Target, the response regulator MprA from Planctomycetaceae: MSSTTILIADDSRTIRTQVRRILVDEGFGTVEASSGVEALERIRECCPSAAVLDINMPELDGYGVCIELSRMGDPWNRLPIVFLTSMRSQALQTLGDELGAYLCKPVEPQSLLDALASVLPPHMKGTPQSI

Starting minibinder: QSYKDFLDLTVDKNGNLSLKIDKKKFAEYMKELFPGKEKEKKNLKIIITKGDKEFEFPLPGVYVSKEYIVTLMNILRHEARKYGFEVRGIFQ

Structure prediction before any mutation:
Amino acid sequence: MSSTTILIADDSRTIRTQVRRILVDEGFGTVEASSGVEALERIRECCPSAAVLDINMPELDGYGVCIELSRMGDPWNRLPIVFLTSMRSQALQTLGDELGAYLCKPVEPQSLLDALASVLPPHMKGTPQSI
Amino acid sequence: QSYKDFLDLTVDKNGNLSLKIDKKKFAEYMKELFPGKEKEKKNLKIIITKGDKEFEFPLPGVYVSKEYIVTLMNILRHEARKYGFEVRGIFQ
């Protein structure tokens, strides 16, 4: 099998580029979306193994994407998701620390990889890089 | 300030799932997390599974937004995963 493919959904090209670079360096394949609507299209077309999903996107935000995935049923309902967020409050920071699948911007490489590892099945991790 | 203040999810020795949600603390937690969101009163149903076992937990008369529902679902998945359970969803 080829590499595991991760969707990157964020309306910021800068963030998408940063995340893509981290994931490709770790051996993941990537597909990208710049909006929540595009994210749903990519999920249907490409069937990624997980998504790195920005909360704040125009038209359909990250929470709206999750609601739509739930309505679509299996397997879309079970798509693993790592959220990207701008840290806003102590409550949100505490939730992120507890769940491990919420990341504050700016995106740190090891934090992203740890979050993905926490939601992906063991056999779906990226191809090991030479270290 | 932790979701554990409103939520208790445990599994007994027979594999039976118990879920308790304190509605008042749930509302307070989510209001702090998502201030100013419009809410609707809904009667929700939480369905959690493992193999052939299916557990249904009513959550009637709660005021929620999409943010509340998605966040609750993520919290439930995090907790249920510890016991090998899957959250099928939160339904109206």
């Amino acid at each position: 099998m080829s590499s595991t493919t991760i969707l990157i959904a964020d309306d910021s090209r800068t963030i998408r580029t940063q995340v893509r670079r981290i994931l490709v360096d770790e051996g993941f394949g990537t597909v990208e979306a710049s909006s929540g609507v595009e994210a749903l299209e990519r999920i249907r077309e490409c069937c990624p193994s997980a998504a790195v999903l920005d909360i704040n996107m125009p038209e359909l935000d990250g929470y709206g994407v999750c609601i739509e995935l739930s309505r679509m049923g299996d397997p879309w309902n079970r798509l693993p998701i790592v959220f990207l967020t701008s840290m806003r409050s102590q409550a949100l920071q505490t939730l992120g620390d507890e769940l491990g699948a919420y990341l504050c911007k700016p995106v740190e490489p090891q934090s992203l990889l740890d979050a993905l590892a926490s939601v992906l099945p063991p056999h779906m991790k990226g191809t090991p890089q030479s270290i | 300030q932790s979701y554990k203040d409103f939520l208790d999810l445990t599994v007994d020795k027979n594999g039976n799932l118990s879920l308790k949600i304190d509605k008042k603390k749930f509302a307070e937690y989510m209001k702090e997390l998502f201030p100013g969101k419009e809410k609707e009163k809904k009667n929700l149903k939480i369905i959690i599974t493992k193999g052939d076992k299916e557990f249904e937990f009513p959550l009637p008369g709660v005021y929620v937004s999409k943010e509340y529902i998605v966040t609750l679902m993520n919290i439930l998945r995090h907790e249920a995963r510890k016991y090998g359970f899957e959250v099928r969803g939160i339904f109206q």

All structures and binding effects here were computed, and none was measured in an experiment.

## Variant 1: K66L

K66, in the binder's second helix, formed a salt bridge with target D61 and lay against Y63 and I67. Within the binder, K66L sharply decreased predicted affinity for the target, and it was dropped. Leucine kept only Y63, the binder shifted, and its F34 left Y63. The lysine's charge and reach probably anchored this end of the helix.

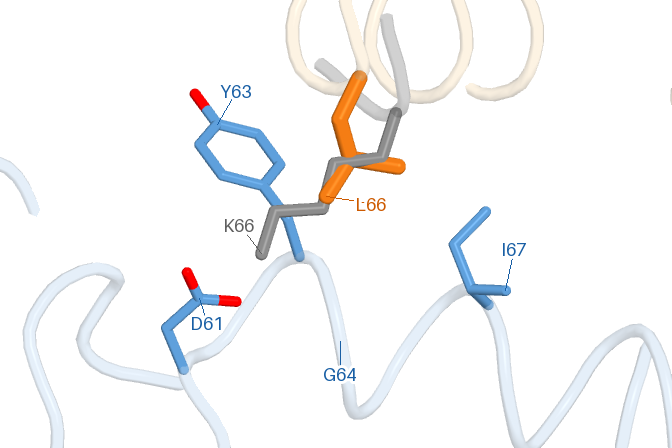
K66L near target D61, Y63 and I67, with the old side chain gray, the new one orange and target residues blue. These views use one predicted model apiece and draw its polar contacts as dashes; the text goes by what most predictions agree on, which may be fewer bonds.

## Variant 2: I75L

Binder I75, in the same helix, rested on target L95 and L99. With I75L, predicted affinity stayed about where it was, so isoleucine remained. Leucine reached both residues, suggesting that either shape suited this hydrophobic patch.

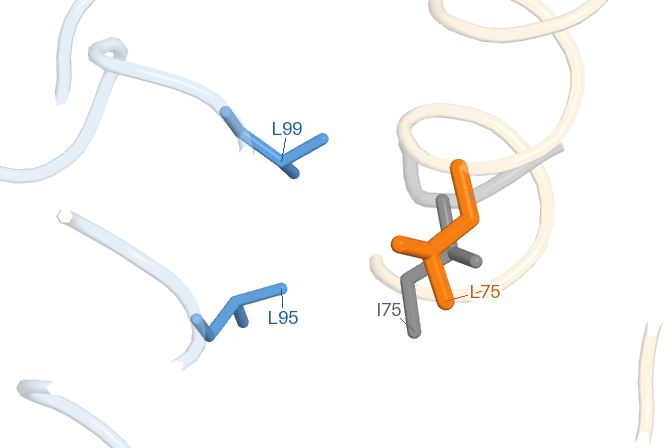
I75L beside target L95 and L99.

## Variant 3: Y29M

Y29, in the binder's first helix, only grazed target L95 and E98. Y29M was logged as likely on par with the best design so far and was not kept. Methionine and binder L33 settled against target L95, while binder S2 and H78 lost their hydrogen bonds to E98. These changes may have cancelled out.

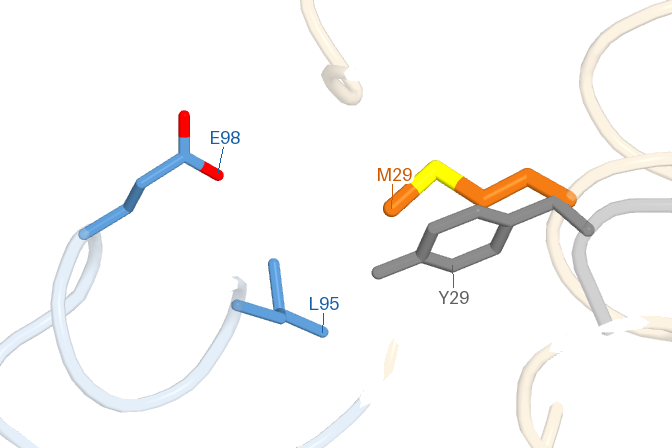
Y29M beside target L95 and E98.

## Variant 4: H78K

Binder H78, in the second helix, hydrogen-bonded to the backbone of target E98 and touched L99. My read on H78K was probably no real difference in affinity, and histidine stayed. Lysine kept the L99 contact without the hydrogen bond, which suggested that the bond contributed little.

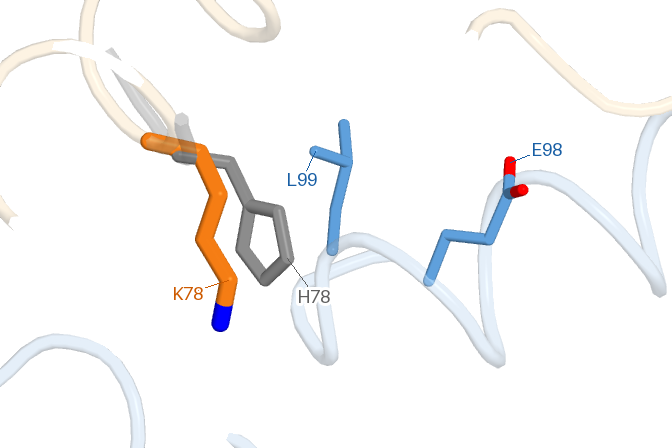
H78K beside target E98 and L99.

## Variant 5: R77E

Binder R77, also in the second helix, hydrogen-bonded to the backbone of target N77. The R77E change decreased the binder's modelled affinity and was discarded. The binder moved, and glutamate lay against target M87 instead. A carboxylate cannot donate a hydrogen bond to a backbone carbonyl, which may explain the displacement.

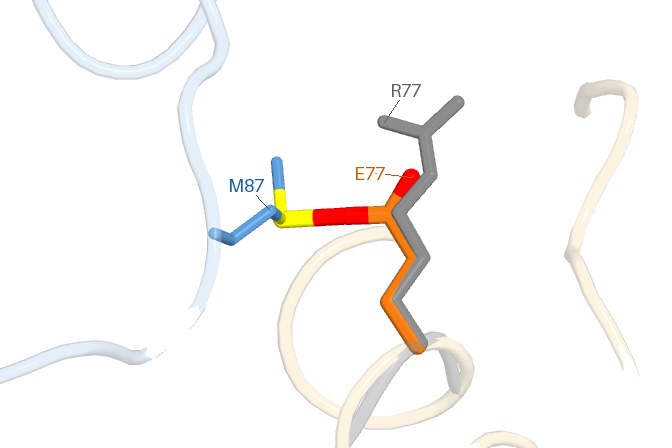
R77E near target M87, with the old binder overlaid on the new pose.

## Variant 6: N74L

Binder N74, midway along the second helix, hydrogen-bonded to target Y102. With N74L, predicted affinity rose greatly, and this became the best design so far. Leucine nestled against target F83 and Y102, while binder R77 and R81 gained hydrogen bonds to the backbone of target L79 and L120, respectively. This aromatic surface apparently suited a hydrophobic side chain better than an amide, which is costly to strip of water.

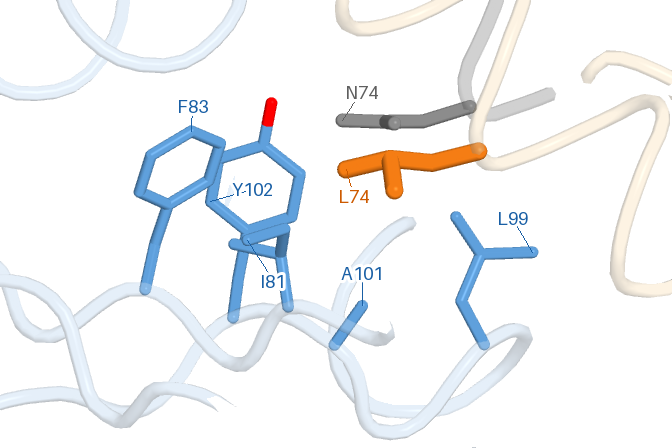
N74L among target I81, F83, L99 and Y102.

## Variant 7: E32N+F34H+R88Y

Binder E32, in the first helix, touched target A91, and loop residue F34 touched Y63. The backbone of binder R88, in the fifth strand, hydrogen-bonded to target N77. The log entry for E32N+F34H+R88Y read likely tighter than the best design so far, and all three were carried forward. N32 only brushed target A91, H34 retained Y63, and Y88 kept the backbone bond while adding contact with target D74. That addition may have helped, but no mutation was tested alone.

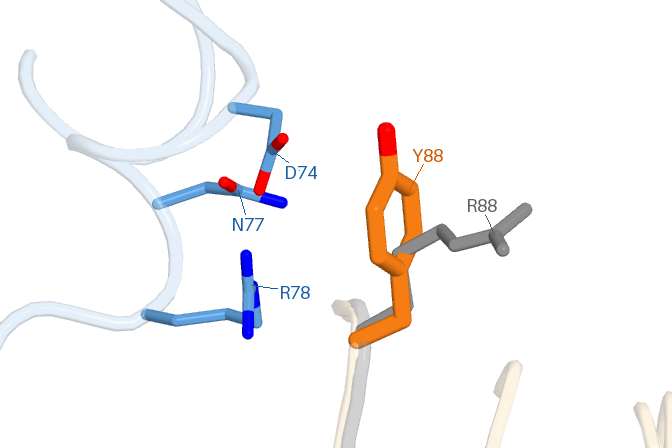
R88Y beside target D74, N77 and R78.

## Variant 8: I69Y

Binder I69, in the second helix, lay against target I67. I read I69Y as probably making no real difference to affinity, and it was set aside. Tyrosine kept that contact and hydrogen-bonded to target S70, a bond perhaps worth little more than those it replaced with water.

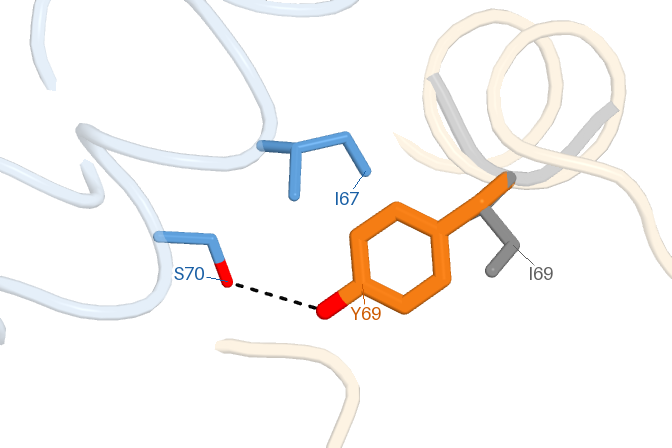
I69Y beside target I67 and S70.

## Variant 9: R81N

Binder R81, late in the second helix, hydrogen-bonded to the backbone of target S118, V119 and L120. The R81N change left predicted affinity essentially unaltered and was not adopted. Asparagine made no lasting contact with the target, so the arginine's bonds appeared dispensable.

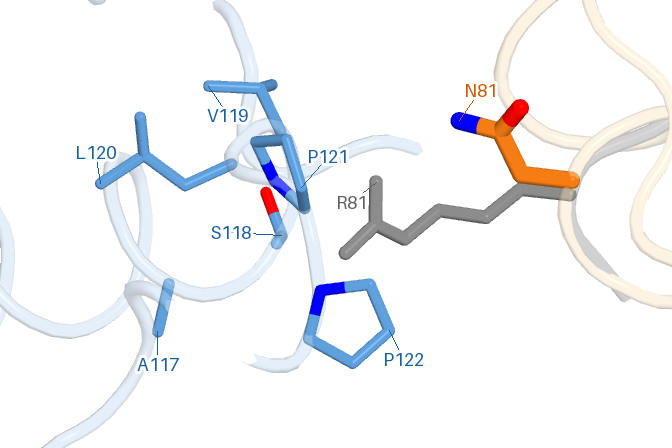
R81N near target S118, V119 and L120.

## Variant 10: E67I+T71I+E86D

In the binder's second helix, E67 touched target Y63 near the like-charged D61, and T71 hydrogen-bonded to Y102. Binder E86, in the fifth strand, formed a salt bridge with target R78. With E67I+T71I+E86D, computed affinity fell steeply, and the set was dropped.

Binder I67 kept Y63 and D86 kept the salt bridge, but I71 lost the hydrogen bond and only skimmed target Y63 and L95. Binder H34 also left Y63. The missing bond to Y102 was a plausible cause, though the mutations could not be separated.

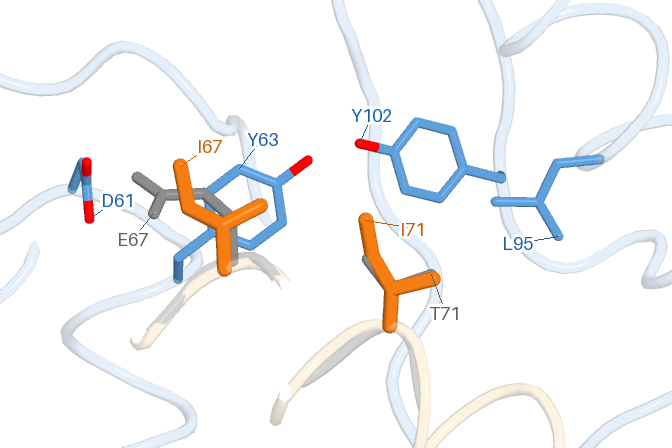
T71I and E67I near target D61, Y63, L95 and Y102.

## Variant 11: V70M

Binder V70, in the second helix, sat among target Y63, C66, I67 and F83. V70M was logged as likely far looser than the best design so far and was discarded. Methionine touched target I55 and Y63 in a shifted pose, binder K66 lost its nonpolar contacts, and T71 lost its bond to target Y102. The pocket seemed too tight for the longer side chain.

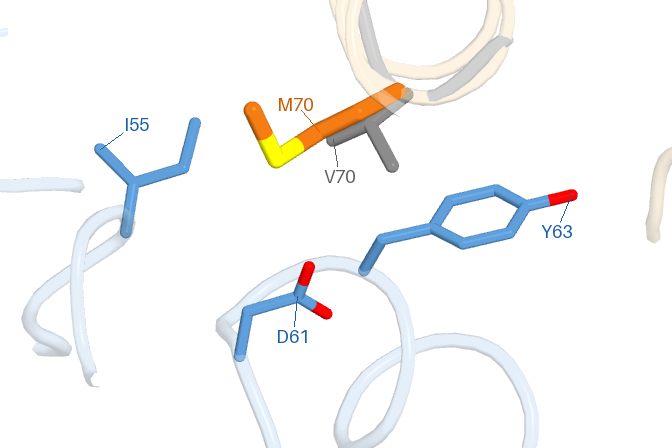
V70M near target I55, D61 and Y63, with the old binder overlaid on the new pose.

## Variant 12: H34I+R81Q+E86Q

Binder H34 touched target Y63, R81 bonded to the target backbone from S118 to L120, and E86 paired with target R78. My read on H34I+R81Q+E86Q was a probable loss in affinity, so none was kept. I34 and Q81 made only glancing contact with target Y63 and S118, respectively, and Q86 met R78 with a hydrogen bond in place of the salt bridge. Since R81N had been tolerated, positions 34 and 86 were the likelier causes, though neither was isolated.

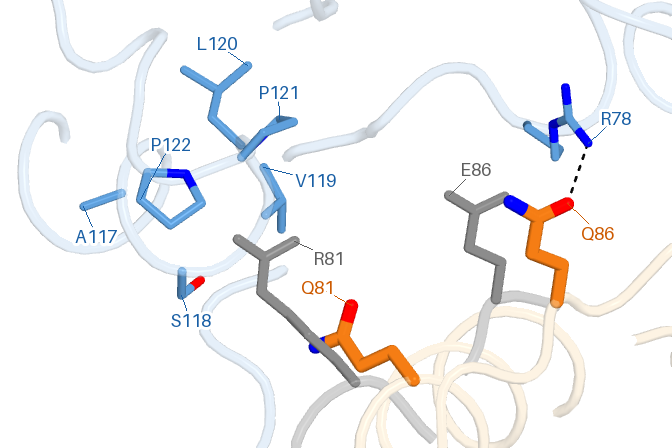
R81Q and E86Q near target R78, S118, V119 and L120.

## Variant 13: T71R

Binder T71 hydrogen-bonded to target Y102. The T71R change greatly decreased predicted affinity, and threonine stayed. Arginine scarcely reached target Y63, L92 and Y102, while binder H34 lost Y63 and I75 lost L99. Together with the earlier variant containing T71I, this suggested that a small hydroxyl-bearing residue fitted best here.

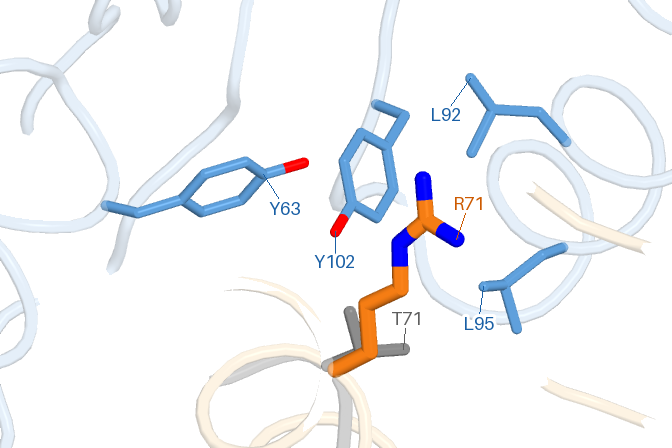
T71R among target Y63, L92, L95 and Y102.

## Variant 14: R77Y

Binder R77 now hydrogen-bonded to the backbone of target N77 and L79 and lay along R78. With R77Y, modelled affinity fell sharply, and the mutation was dropped. Tyrosine kept only the N77 bond, and binder R81 lost its bond to target L120. A lone hydroxyl probably could not span this loop as arginine's guanidinium group did.

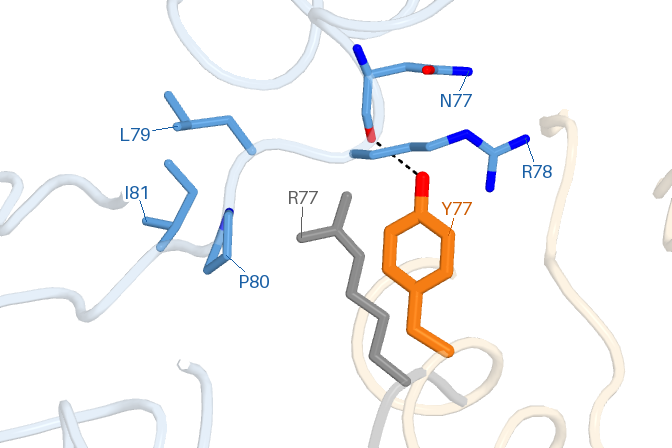
R77Y beside target N77, R78 and L79.

## Variant 15: F91Y

Binder F91, in the fifth strand, only brushed target N77. F91Y went into the log as likely tighter than the best design so far and was carried forward. Tyrosine hydrogen-bonded to target N77 and touched S70, while binder Y88 settled against target N77 and R78. The added hydroxyl probably secured the strand against this polar surface.

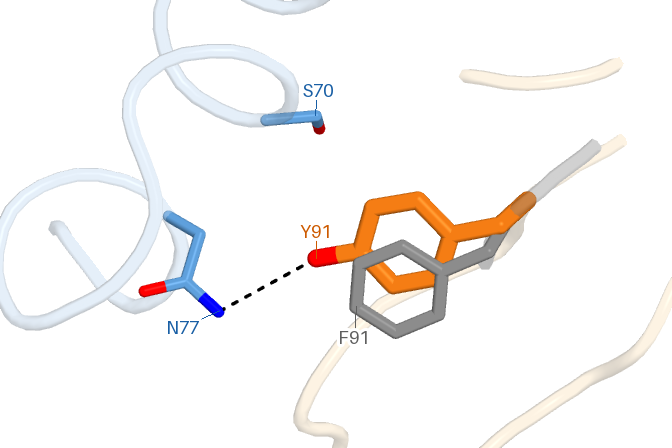
F91Y beside target S70 and N77.

## Variant 16: R77L

Binder R77 still engaged the target loop from N77 to L79. I read R77L as probably a large loss in affinity, and arginine stayed. Leucine found no stable contact, binder T71 lost its bond to target Y102, and R81 lost those to V119 and L120. As with glutamate and tyrosine, the replacement seemed unable to match arginine's reach and hydrogen-bond donors.

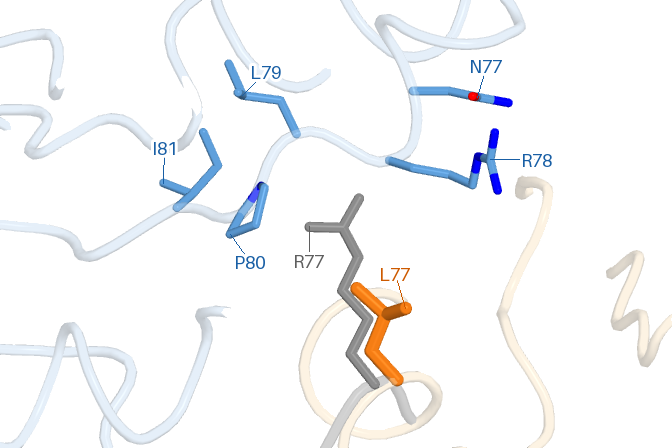
R77L beside target N77, R78 and L79.

## Variant 17: R81K

Binder R81 bonded to the backbone of target S118, V119 and L120. The R81K change did not appreciably alter predicted affinity and was not kept. Lysine retained the bonds to S118 and L120. Asparagine had fared similarly without them, so this position appeared permissive.

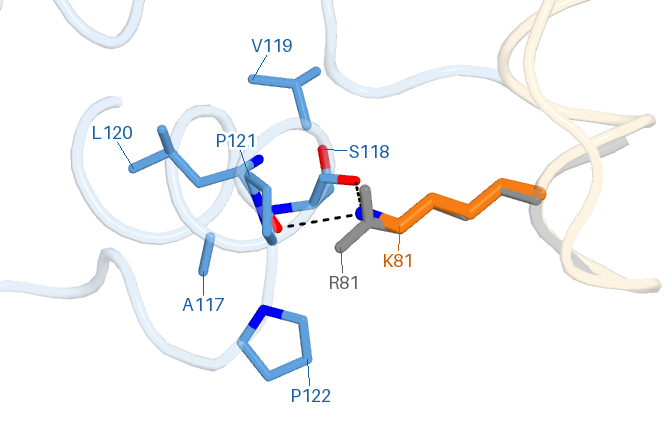
R81K near target S118, V119 and L120.

## Variant 18: I75T

Binder I75 rested on target L95 and L99. With I75T, predicted affinity fell, and isoleucine was retained. Threonine touched only L99, and binder Y88 no longer lay against target N77. Given that leucine had been tolerated, threonine was probably too small and polar to cover the patch.

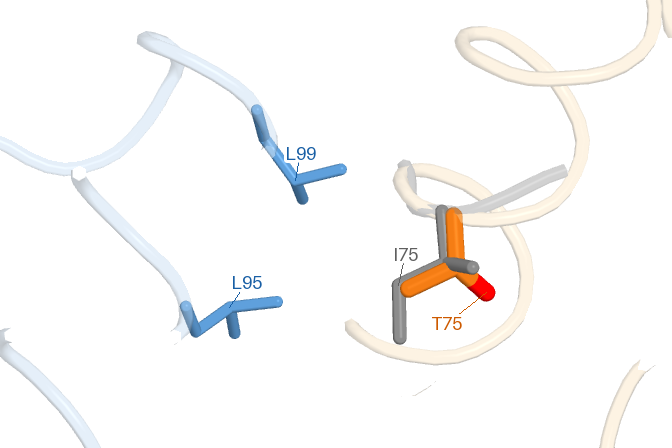
I75T beside target L95 and L99.

## Final design

The best design overall came from variant 15. It carried E32N+F34H+N74L+R88Y+F91Y, had a confidently modelled interface, and was predicted to bind far more tightly than the starting design.

Final sequence: QSYKDFLDLTVDKNGNLSLKIDKKKFAEYMKNLHPGKEKEKKNLKIIITKGDKEFEFPLPGVYVSKEYIVTLMLILRHEARKYGFEVYGIYQ

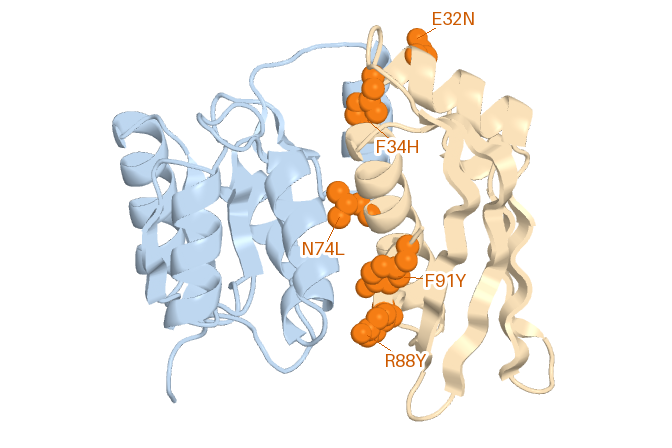
The final complex, with the target pale blue, the binder pale orange and the side chains that differ from the start as orange spheres.

## What the target wants

The predictions favor a binder whose second helix fits closely against the target's hydrophobic face. That means a compact valine at binder position 70, leucine at 74 against target F83 and Y102, and isoleucine or leucine at 75 over target L95 and L99.

Around that core, they favor specific polar partners: binder K66 for target D61, T71 for Y102, R77 for the backbone of N77 and L79, and Y91 for N77. Binder Y88 and an acid at 86 facing target R78 may also help, though both were tested only in combinations. Binder positions 29, 69, 78 and 81 tolerated the single mutations tried.

The predictions argue against longer side chains at binder positions 70 and 71, a small polar residue at 74 or 75, and giving up K66 or R77.